The binder covers a largely aromatic surface on a DUF6710 family protein from Enterobacterales. Hydrophobic side chains from the target's strands and helices form a broad patch, flanked by a loop bearing two tryptophans and by a few charged residues.

Target sequence: MNGADYPLSLASDIVLPWPWSLPRYIDNVSRIGTHKGKPWKQDKNNHYVDLWLPWRIGFVHGGNHSITAGIQAGEGSLIPEHVYDMSWMFELVRTDGNNWFVEGQKAEAVKSGRSAAVFEIGRLLVEGAKER

Starting binder sequence: MSESKYRLFRLMIADLSLALMEPREARAHKRSLFPDRDFPNDEAARQGVAEYLEELLDAMRETSEEIEEEERQ

In silico complex, binder last:
């Protein structure tokens, strides 16, 4: 899929960085923002995001601290590097909250309620789109 | 369900589970997965989590490409 068709807003879209370095976090958040004279802009050599459909969740591959600063400033947009449509999973996988079922057969226990909840939101998004 | 599709599902759930954790929670989780690995300070542990997330995302990309290739054959 072409990332240029899916621009992401750091103000309103779900983009999930992992800002692991406190010094870099402080440095980026303290410098970046339109009100500080340094608007957030995508750098094609640093800012890499993979987008997952149907959830429209962007996972950061590069630029964790800079993207975090854009999110906190409530500004900026970026083009994801790759887009993955995972909608096919909902025909094959189900959960009752305790276990995962693959093609009707119990596969394994749910180990994270949060991730199971997010997965099922994806199903609702796909089913909601079909009702149009 | 093909082995590649099931693997991608499991990788996706692992990635979501880790990405939804707070940094301290994720650090403790990473240590439980790799008990032999020593993290000399908090920043090293946070970096280790970030590197593990990169590994998960790379594996998801590779598995997605395998599925696409399988479907062409």
């Amino acid at each position: 899929m072409n990332g240029a068709d899916y621009p992401l807003s750091l103000a309103s879209d779900i983009v999930l960085p992992w800002p692991w370095s406190l010094p870099r976090y402080i440095d980026n958040v303290s410098r970046i923002g339109t009100h500080k004279g340094k608007p957030w802009k995508q750098d094609k050599n640093n800012h890499y995001v993979d987008l997952w459909l149907p959830w429209r969740i962007g996972f950061v591959h590069g630029g964790n601290h800079s993207i975090t600063a854009g999110i906190q400033a409530g500004e900026g947009s970026l083009i994801p590097e790759h887009v993955y449509d995972m909608s096919w999973m909902f025909e094959l996988v189900r959960t009752d909250g305790n276990n995962w079922f693959v093609e009707g057969q119990k596969a394994e226990a749910v180990k994270s309620g949060r991730s199971a909840a997010v997965f099922e939101i994806g199903r609702l998004l796909v089913e909601g789109a079909k009702e149009r | 369900m093909s082995e590649s599709k099931y693997r991608l599902f499991r990788l996706m759930i692992a990635d979501l589970s880790l990405a939804l954790m707070e940094p301290r929670e994720a650090r403790a989780h990473k240590r439980s997965l790799f008990p032999d690995r020593d993290f000399p300070n908090d920043e090293a542990a946070r970096q280790g989590v970030a590197e593990y997330l990169e590994e998960l995302l790379d594996a998801m990309r590779e598995t997605s490409e395998e599925i696409e290739e399988e479907e062409r054959q």

The 73-residue minibinder meets this surface mainly through helices 1 and 3. Each variant is built on the template, the best design so far, and compared with it. All structures and binding effects described here are computed predictions, not laboratory measurements.

## Variant 1

Glu25 to Phe, Glu43 to Trp and Leu57 to Ile together lower predicted affinity sharply. In the template, Glu25 forms a salt bridge with target Arg114, Glu43 hydrogen-bonds to target Ser21, and Leu57 rests against target Phe59 and His61. Losing the polar partners may matter, but the variant cannot be placed reliably on the target.

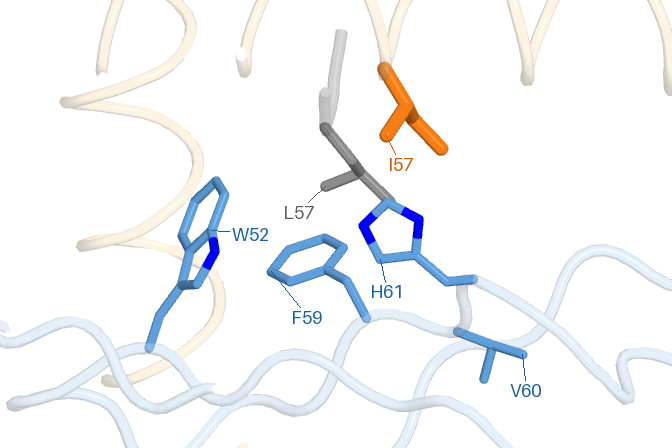
Leu57 to Ile is overlaid on the template's pose, with the old side chain gray, the new one orange and target residues, including Phe59 and His61, blue. Throughout, dashed lines are the polar contacts of just the one model drawn; the text goes by what most predictions agree on, which may be fewer bonds.

## Variant 2

Leu8 to Ala with Phe9 to Ile comes out far behind in the prediction. Both original residues touch target Met89, and Phe9 also reaches target Val93, Trp100 and Phe119. Shrinking both may leave this hydrophobic patch underfilled, although the new binding geometry is uncertain.

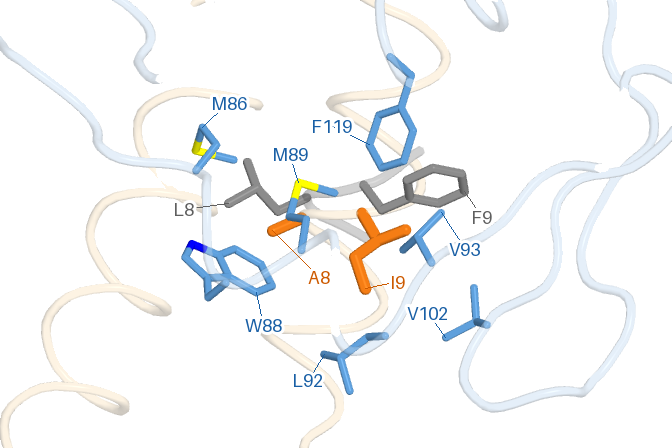
Leu8 to Ala and Phe9 to Ile are shown with target Trp88, Met89 and Val93.

## Variant 3

Met1 to Thr with Met21 to Ala is expected to hurt greatly. Met1 lies against target Leu92, Val93 and Val102, whereas Met21 only grazes the target. Threonine may be too short to cover that patch, but there is no dependable model of its contacts.

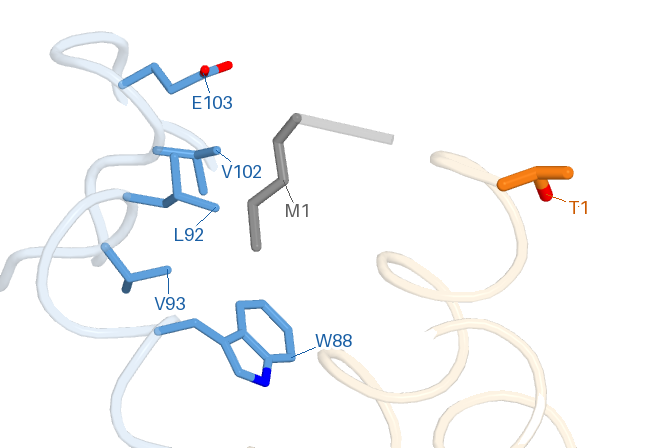
Met1 to Thr is overlaid on the template's pose near target Leu92, Val93 and Val102.

## Variant 4

With Glu22 to Lys and Leu57 to Phe, predicted affinity falls steeply. Glu22 has no lasting target contact, so suspicion rests on position 57, where a rigid ring could crowd target Phe59 and His61. The modelled complex is too uncertain to confirm this.

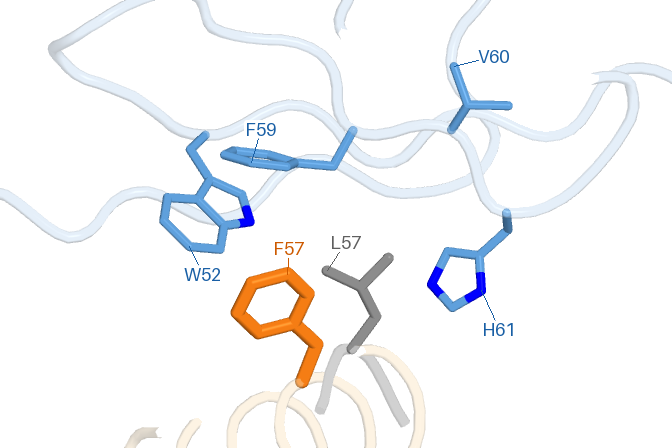
Leu57 to Phe is overlaid on the template's pose near target Phe59 and His61.

## Variant 5

The combination of Glu22 to Val, Glu43 to Met and Ala50 to Leu is inferior by the score. Met43 still touches target Trp20 but loses the hydrogen bond to target Ser21, and Leu50 gives up target Trp18. Binder Arg46 also loses its hydrogen bonds to this loop, suggesting a disturbed fit. Position 22 stays out of steady contact.

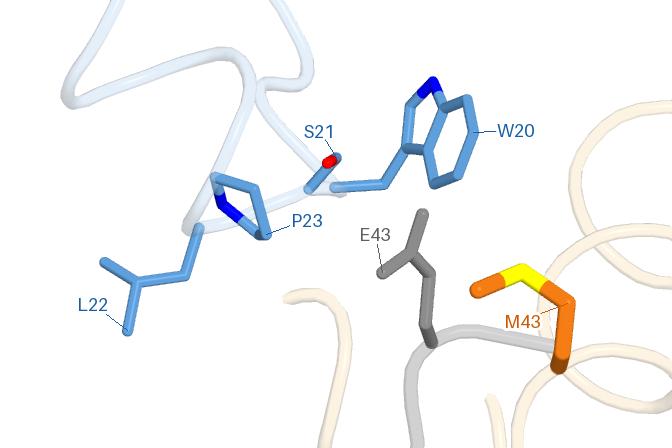
Glu43 to Met is shown with target Trp20 and Ser21.

## Variant 6

Phe9 to Ser with Glu25 to Ser gives much lower predicted affinity. No trustworthy binding arrangement emerges. Small, polar serine probably replaces neither the ring's hydrophobic packing nor the glutamate's charge pairing with target Arg114.

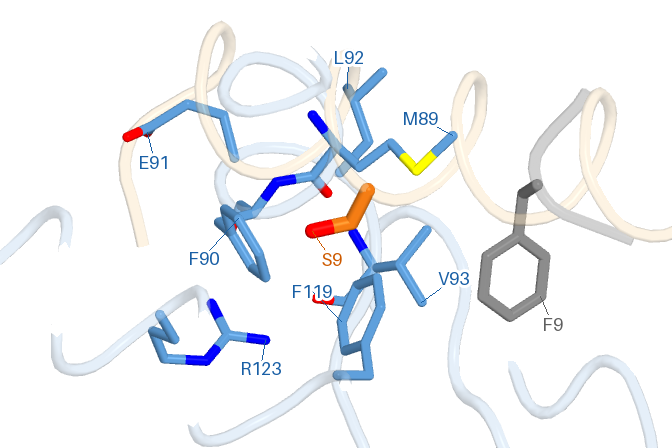
Phe9 to Ser is overlaid on the template's pose near target Met89, Val93 and Phe119.

## Variant 7

With Asp15 to Ile and Gln47 to Phe, predicted affinity rises sharply. Both positions keep their partners: Ile15 on helix 1 meets target Trp52 and Phe59, and Phe47 on helix 3 meets target Trp20. Burying a carboxylate against aromatic rings is costly, so isoleucine plausibly suits this site better, though neither mutation is tested alone. Both enter the template.

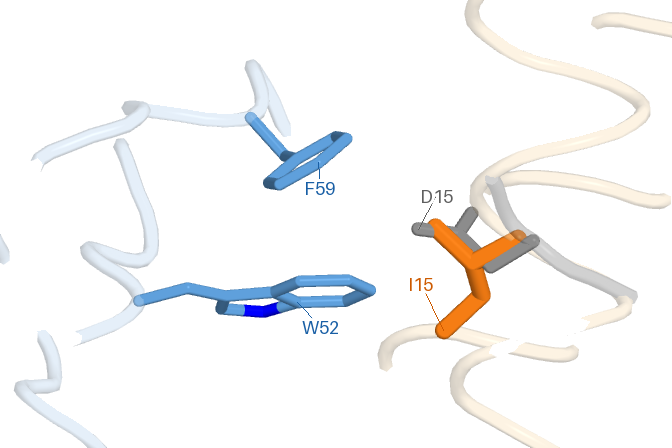
Asp15 to Ile is shown with target Trp52 and Phe59.

## Variant 8

Phe9 to Ile with Leu20 to Ile leaves predicted affinity about level. Ile9 trades target Trp100 for target Trp88, Leu92 and Val102, while binder Met1 loses the last two, so gains and losses may cancel. Ile20 keeps the backbone hydrogen bond to target Arg114. The template stays as it is.

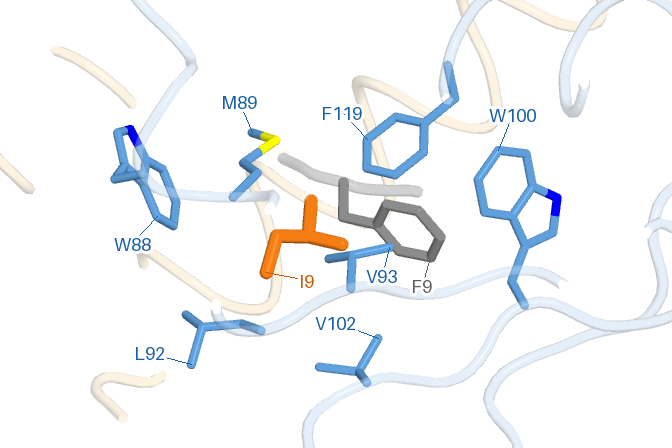
Phe9 to Ile is shown with target Trp88, Leu92, Trp100 and Val102.

## Variant 9

Arg46 to Tyr with Ala50 to Trp roughly ties with the template in the prediction and is not kept. Tyr46, like arginine, lies against target Trp18 and Trp20. Trp50 adds target Trp18, His61 and Asn64, but binder Glu54 stops packing against that histidine. The extra bulk appears to fit without net benefit.

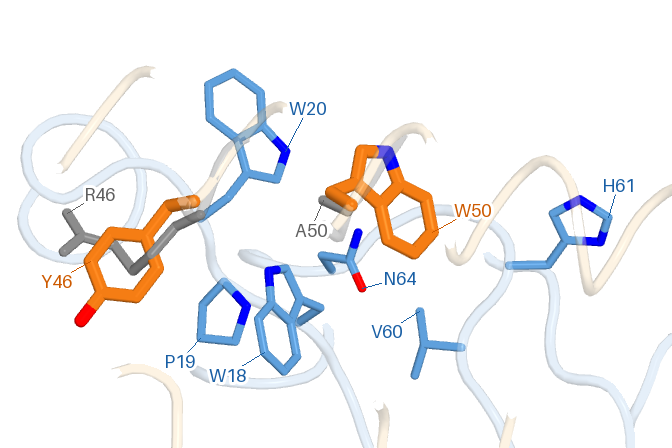
Arg46 to Tyr and Ala50 to Trp are shown with target Trp18, Trp20 and His61.

## Variant 10

Ala26 to Val with Val49 to Met makes little difference by the score, and the template stands. Val26 meets target Trp18 more fully than alanine does, and Met49 preserves valine's contact with it. Binder Leu18 and Arg46 lose contacts with the same tryptophan, perhaps offsetting any gain.

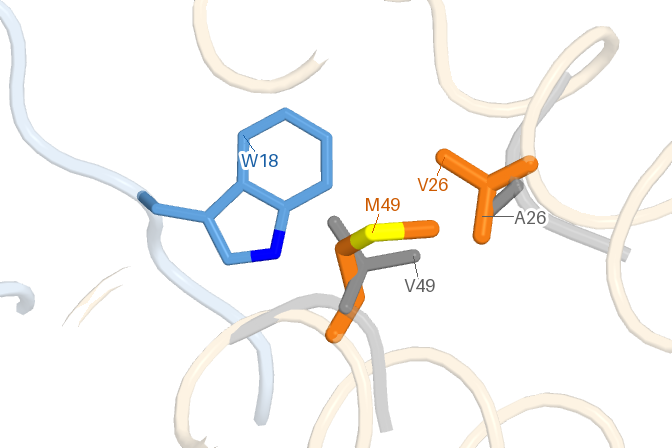
Ala26 to Val and Val49 to Met are shown with target Trp18.

## Variant 11

Phe9 to Ile, Arg46 to Asp and Phe47 to Gln together come out ahead in the prediction, giving a new template. Ile9 again exchanges target Trp100 for target Trp88, Leu92 and Val102, and binder Leu16 gains target Phe119. Asp46 has a backbone hydrogen bond with target Trp18 in place of arginine's bond to target Trp20, which Gln47 still touches.

No single mutation can be credited. However, the return to glutamine suggests that Ile15 matters more than Phe47 in variant 7.

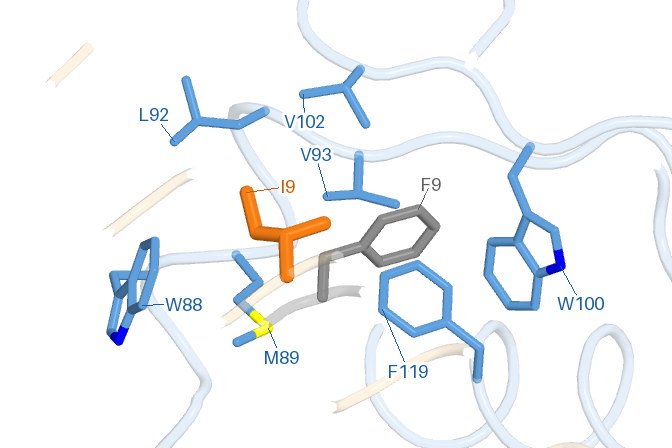
Phe9 to Ile is shown with target Trp88, Met89, Leu92 and Val93.

## Variant 12

Predicted affinity is far lower with Ile9 to Gln, Leu16 to Lys and Glu43 to Ile. In the template, Ile9 occupies a hydrophobic patch, Leu16 sits among target Trp52, Val118 and Phe119, and Glu43 is peripheral. Burying an amide and a charge is the likely penalty, though the new contacts cannot be assigned with confidence.

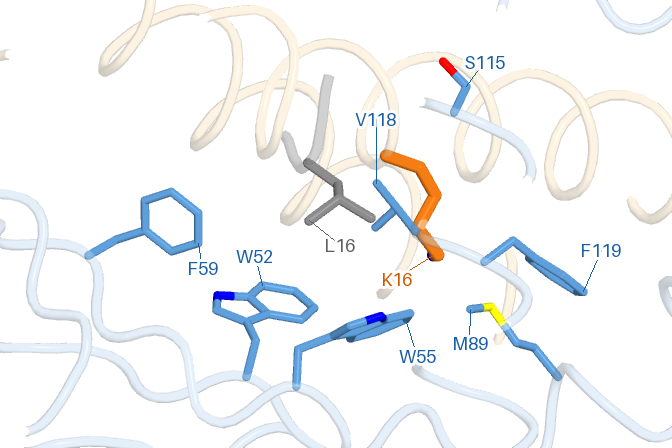
Leu16 to Lys is shown with target Trp52, Val118 and Phe119.

## Variant 13

Arg10 to Lys with Glu22 to Asn is expected to be neutral and is not carried forward. Lys10 loses target Ala107 but retains the salt bridge to target Glu108, suggesting that either positive side chain serves. Position 22 remains at the fringe of the interface.

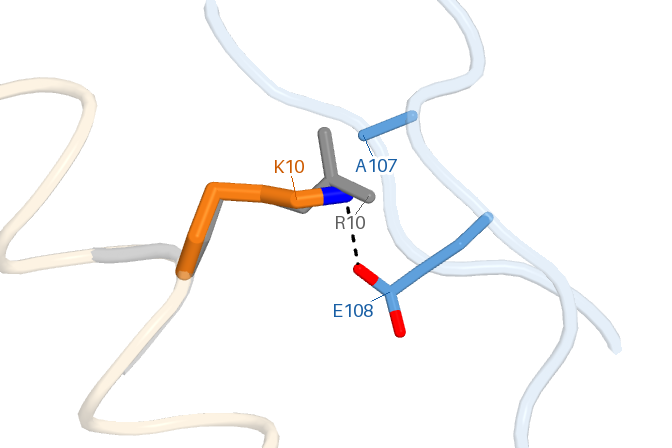
Arg10 to Lys is shown with target Ala107 and Glu108.

## Variant 14

Leu20 to Glu, Ala50 to Leu and Leu53 to Ile make a variant far inferior by the score. Glu20 pairs with target Arg114, but leucine's contact with target Val118 disappears, as do binder Glu25's salt bridge and binder Ser17's hydrogen bond. The new charge pair may merely replace the old one at the cost of packing. Positions 50 and 53 keep their tryptophan partners.

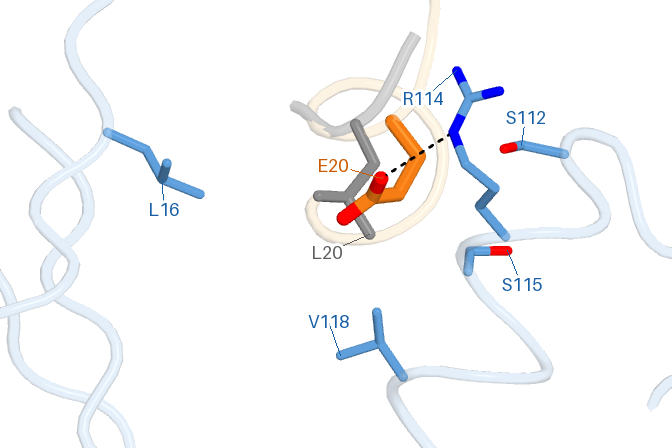
Leu20 to Glu is shown with target Arg114, Ser115 and Val118.

## Variant 15

Predicted affinity falls with Ala19 to Val, Asp46 to Trp and Glu54 to Leu. Val19 adds target Leu16, Trp46 swaps the backbone hydrogen bond to target Trp18 for packing, and Leu54 stays on target His61. The added bulk may shift the binder, since binder Leu57 loses target Phe59 and binder Glu25 loses its salt bridge.

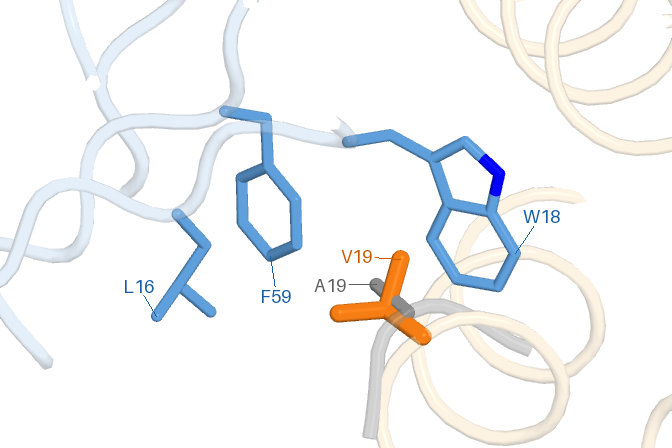
Ala19 to Val is shown with target Leu16, Trp18 and Phe59.

## Variant 16

Leu8 to Val, Val49 to Leu and Ala50 to Ile are together expected to hurt severely. The shorter Val8 no longer reaches target Met89, and Leu49 only brushes target Trp18, while Ile50 keeps both loop tryptophans. Binder Leu16 also loses target Val118 and Phe119, suggesting that helix 1 seats less well.

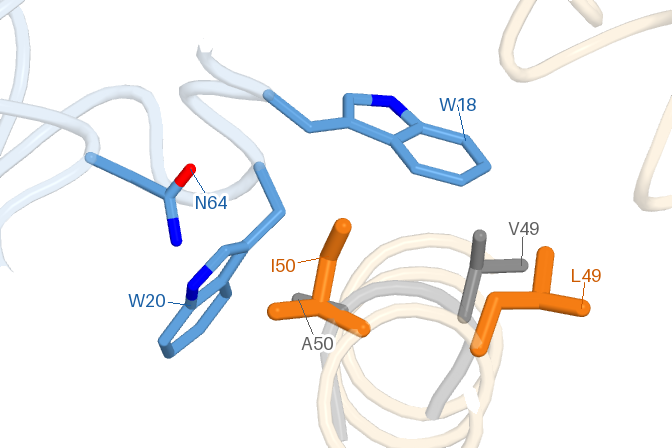
Val49 to Leu and Ala50 to Ile are shown with target Trp18, Trp20 and Asn64.

## Variant 17

With Leu8 to Ala, Met60 to Phe and Arg61 to Gln, predicted affinity is essentially unchanged, and the template is retained. Ala8 loses target Met89, but Phe60 picks it up while leaving target Trp52, and Gln61 adds a hydrogen bond to target His82. Ala8 and Ile9 fare badly together in variant 2, so their effect apparently depends on the rest of the interface.

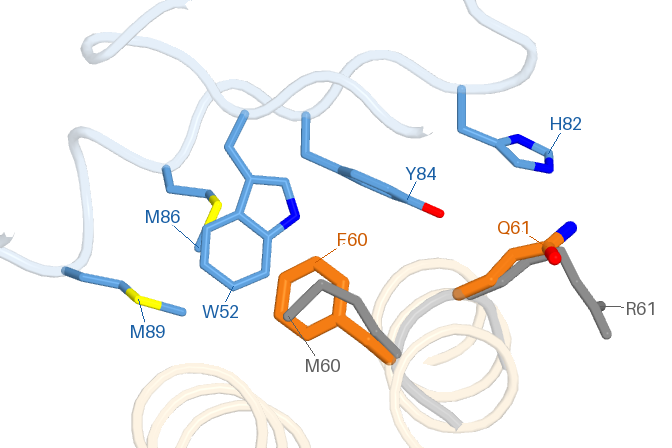
Met60 to Phe and Arg61 to Gln are shown with target His82, Tyr84, Met86 and Met89.

## The best design and what the predictions favor

Variant 11 is the best overall, with far higher predicted affinity than the start. Its net mutations are Phe9 to Ile, Asp15 to Ile and Arg46 to Asp.

Final binder sequence: MSESKYRLIRLMIAILSLALMEPREARAHKRSLFPDRDFPNDEAADQGVAEYLEELLDAMRETSEEIEEEERQ

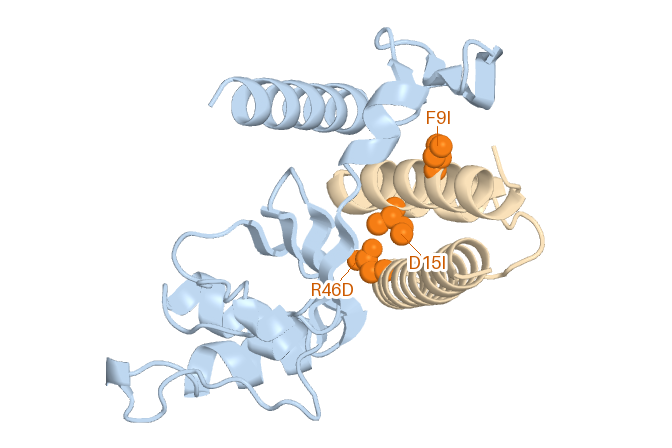
The final complex is shown with the target pale blue, the binder pale orange and side chains that differ from the start as orange spheres.

The predictions favor a continuous hydrophobic face on helix 1. Binder Ile9 and Met12 cover the patch around target Met89, Ile15 meets target Trp52 and Phe59, and binder Leu16 and Leu20 cover target Val118. On helix 3, Val49, Ala50 and Leu53 lie against the target's tryptophan loop, and Leu57 against target Phe59 and His61. Charges suit the edges, with a positive residue at binder position 10 for target Glu108 and Glu25 for target Arg114.

Because every variant combines mutations, the cautions are inferences. The predictions disfavor polar or charged side chains at binder positions 9, 15, 16 and 20, and the tested replacements of Met1, Glu25, Glu43 and Leu57. Leucine and isoleucine at position 50 appear only in variants that fall behind, although tryptophan is tolerated there. Above all, they favor nonpolar side chains that fit the central patch without displacing neighbouring contacts.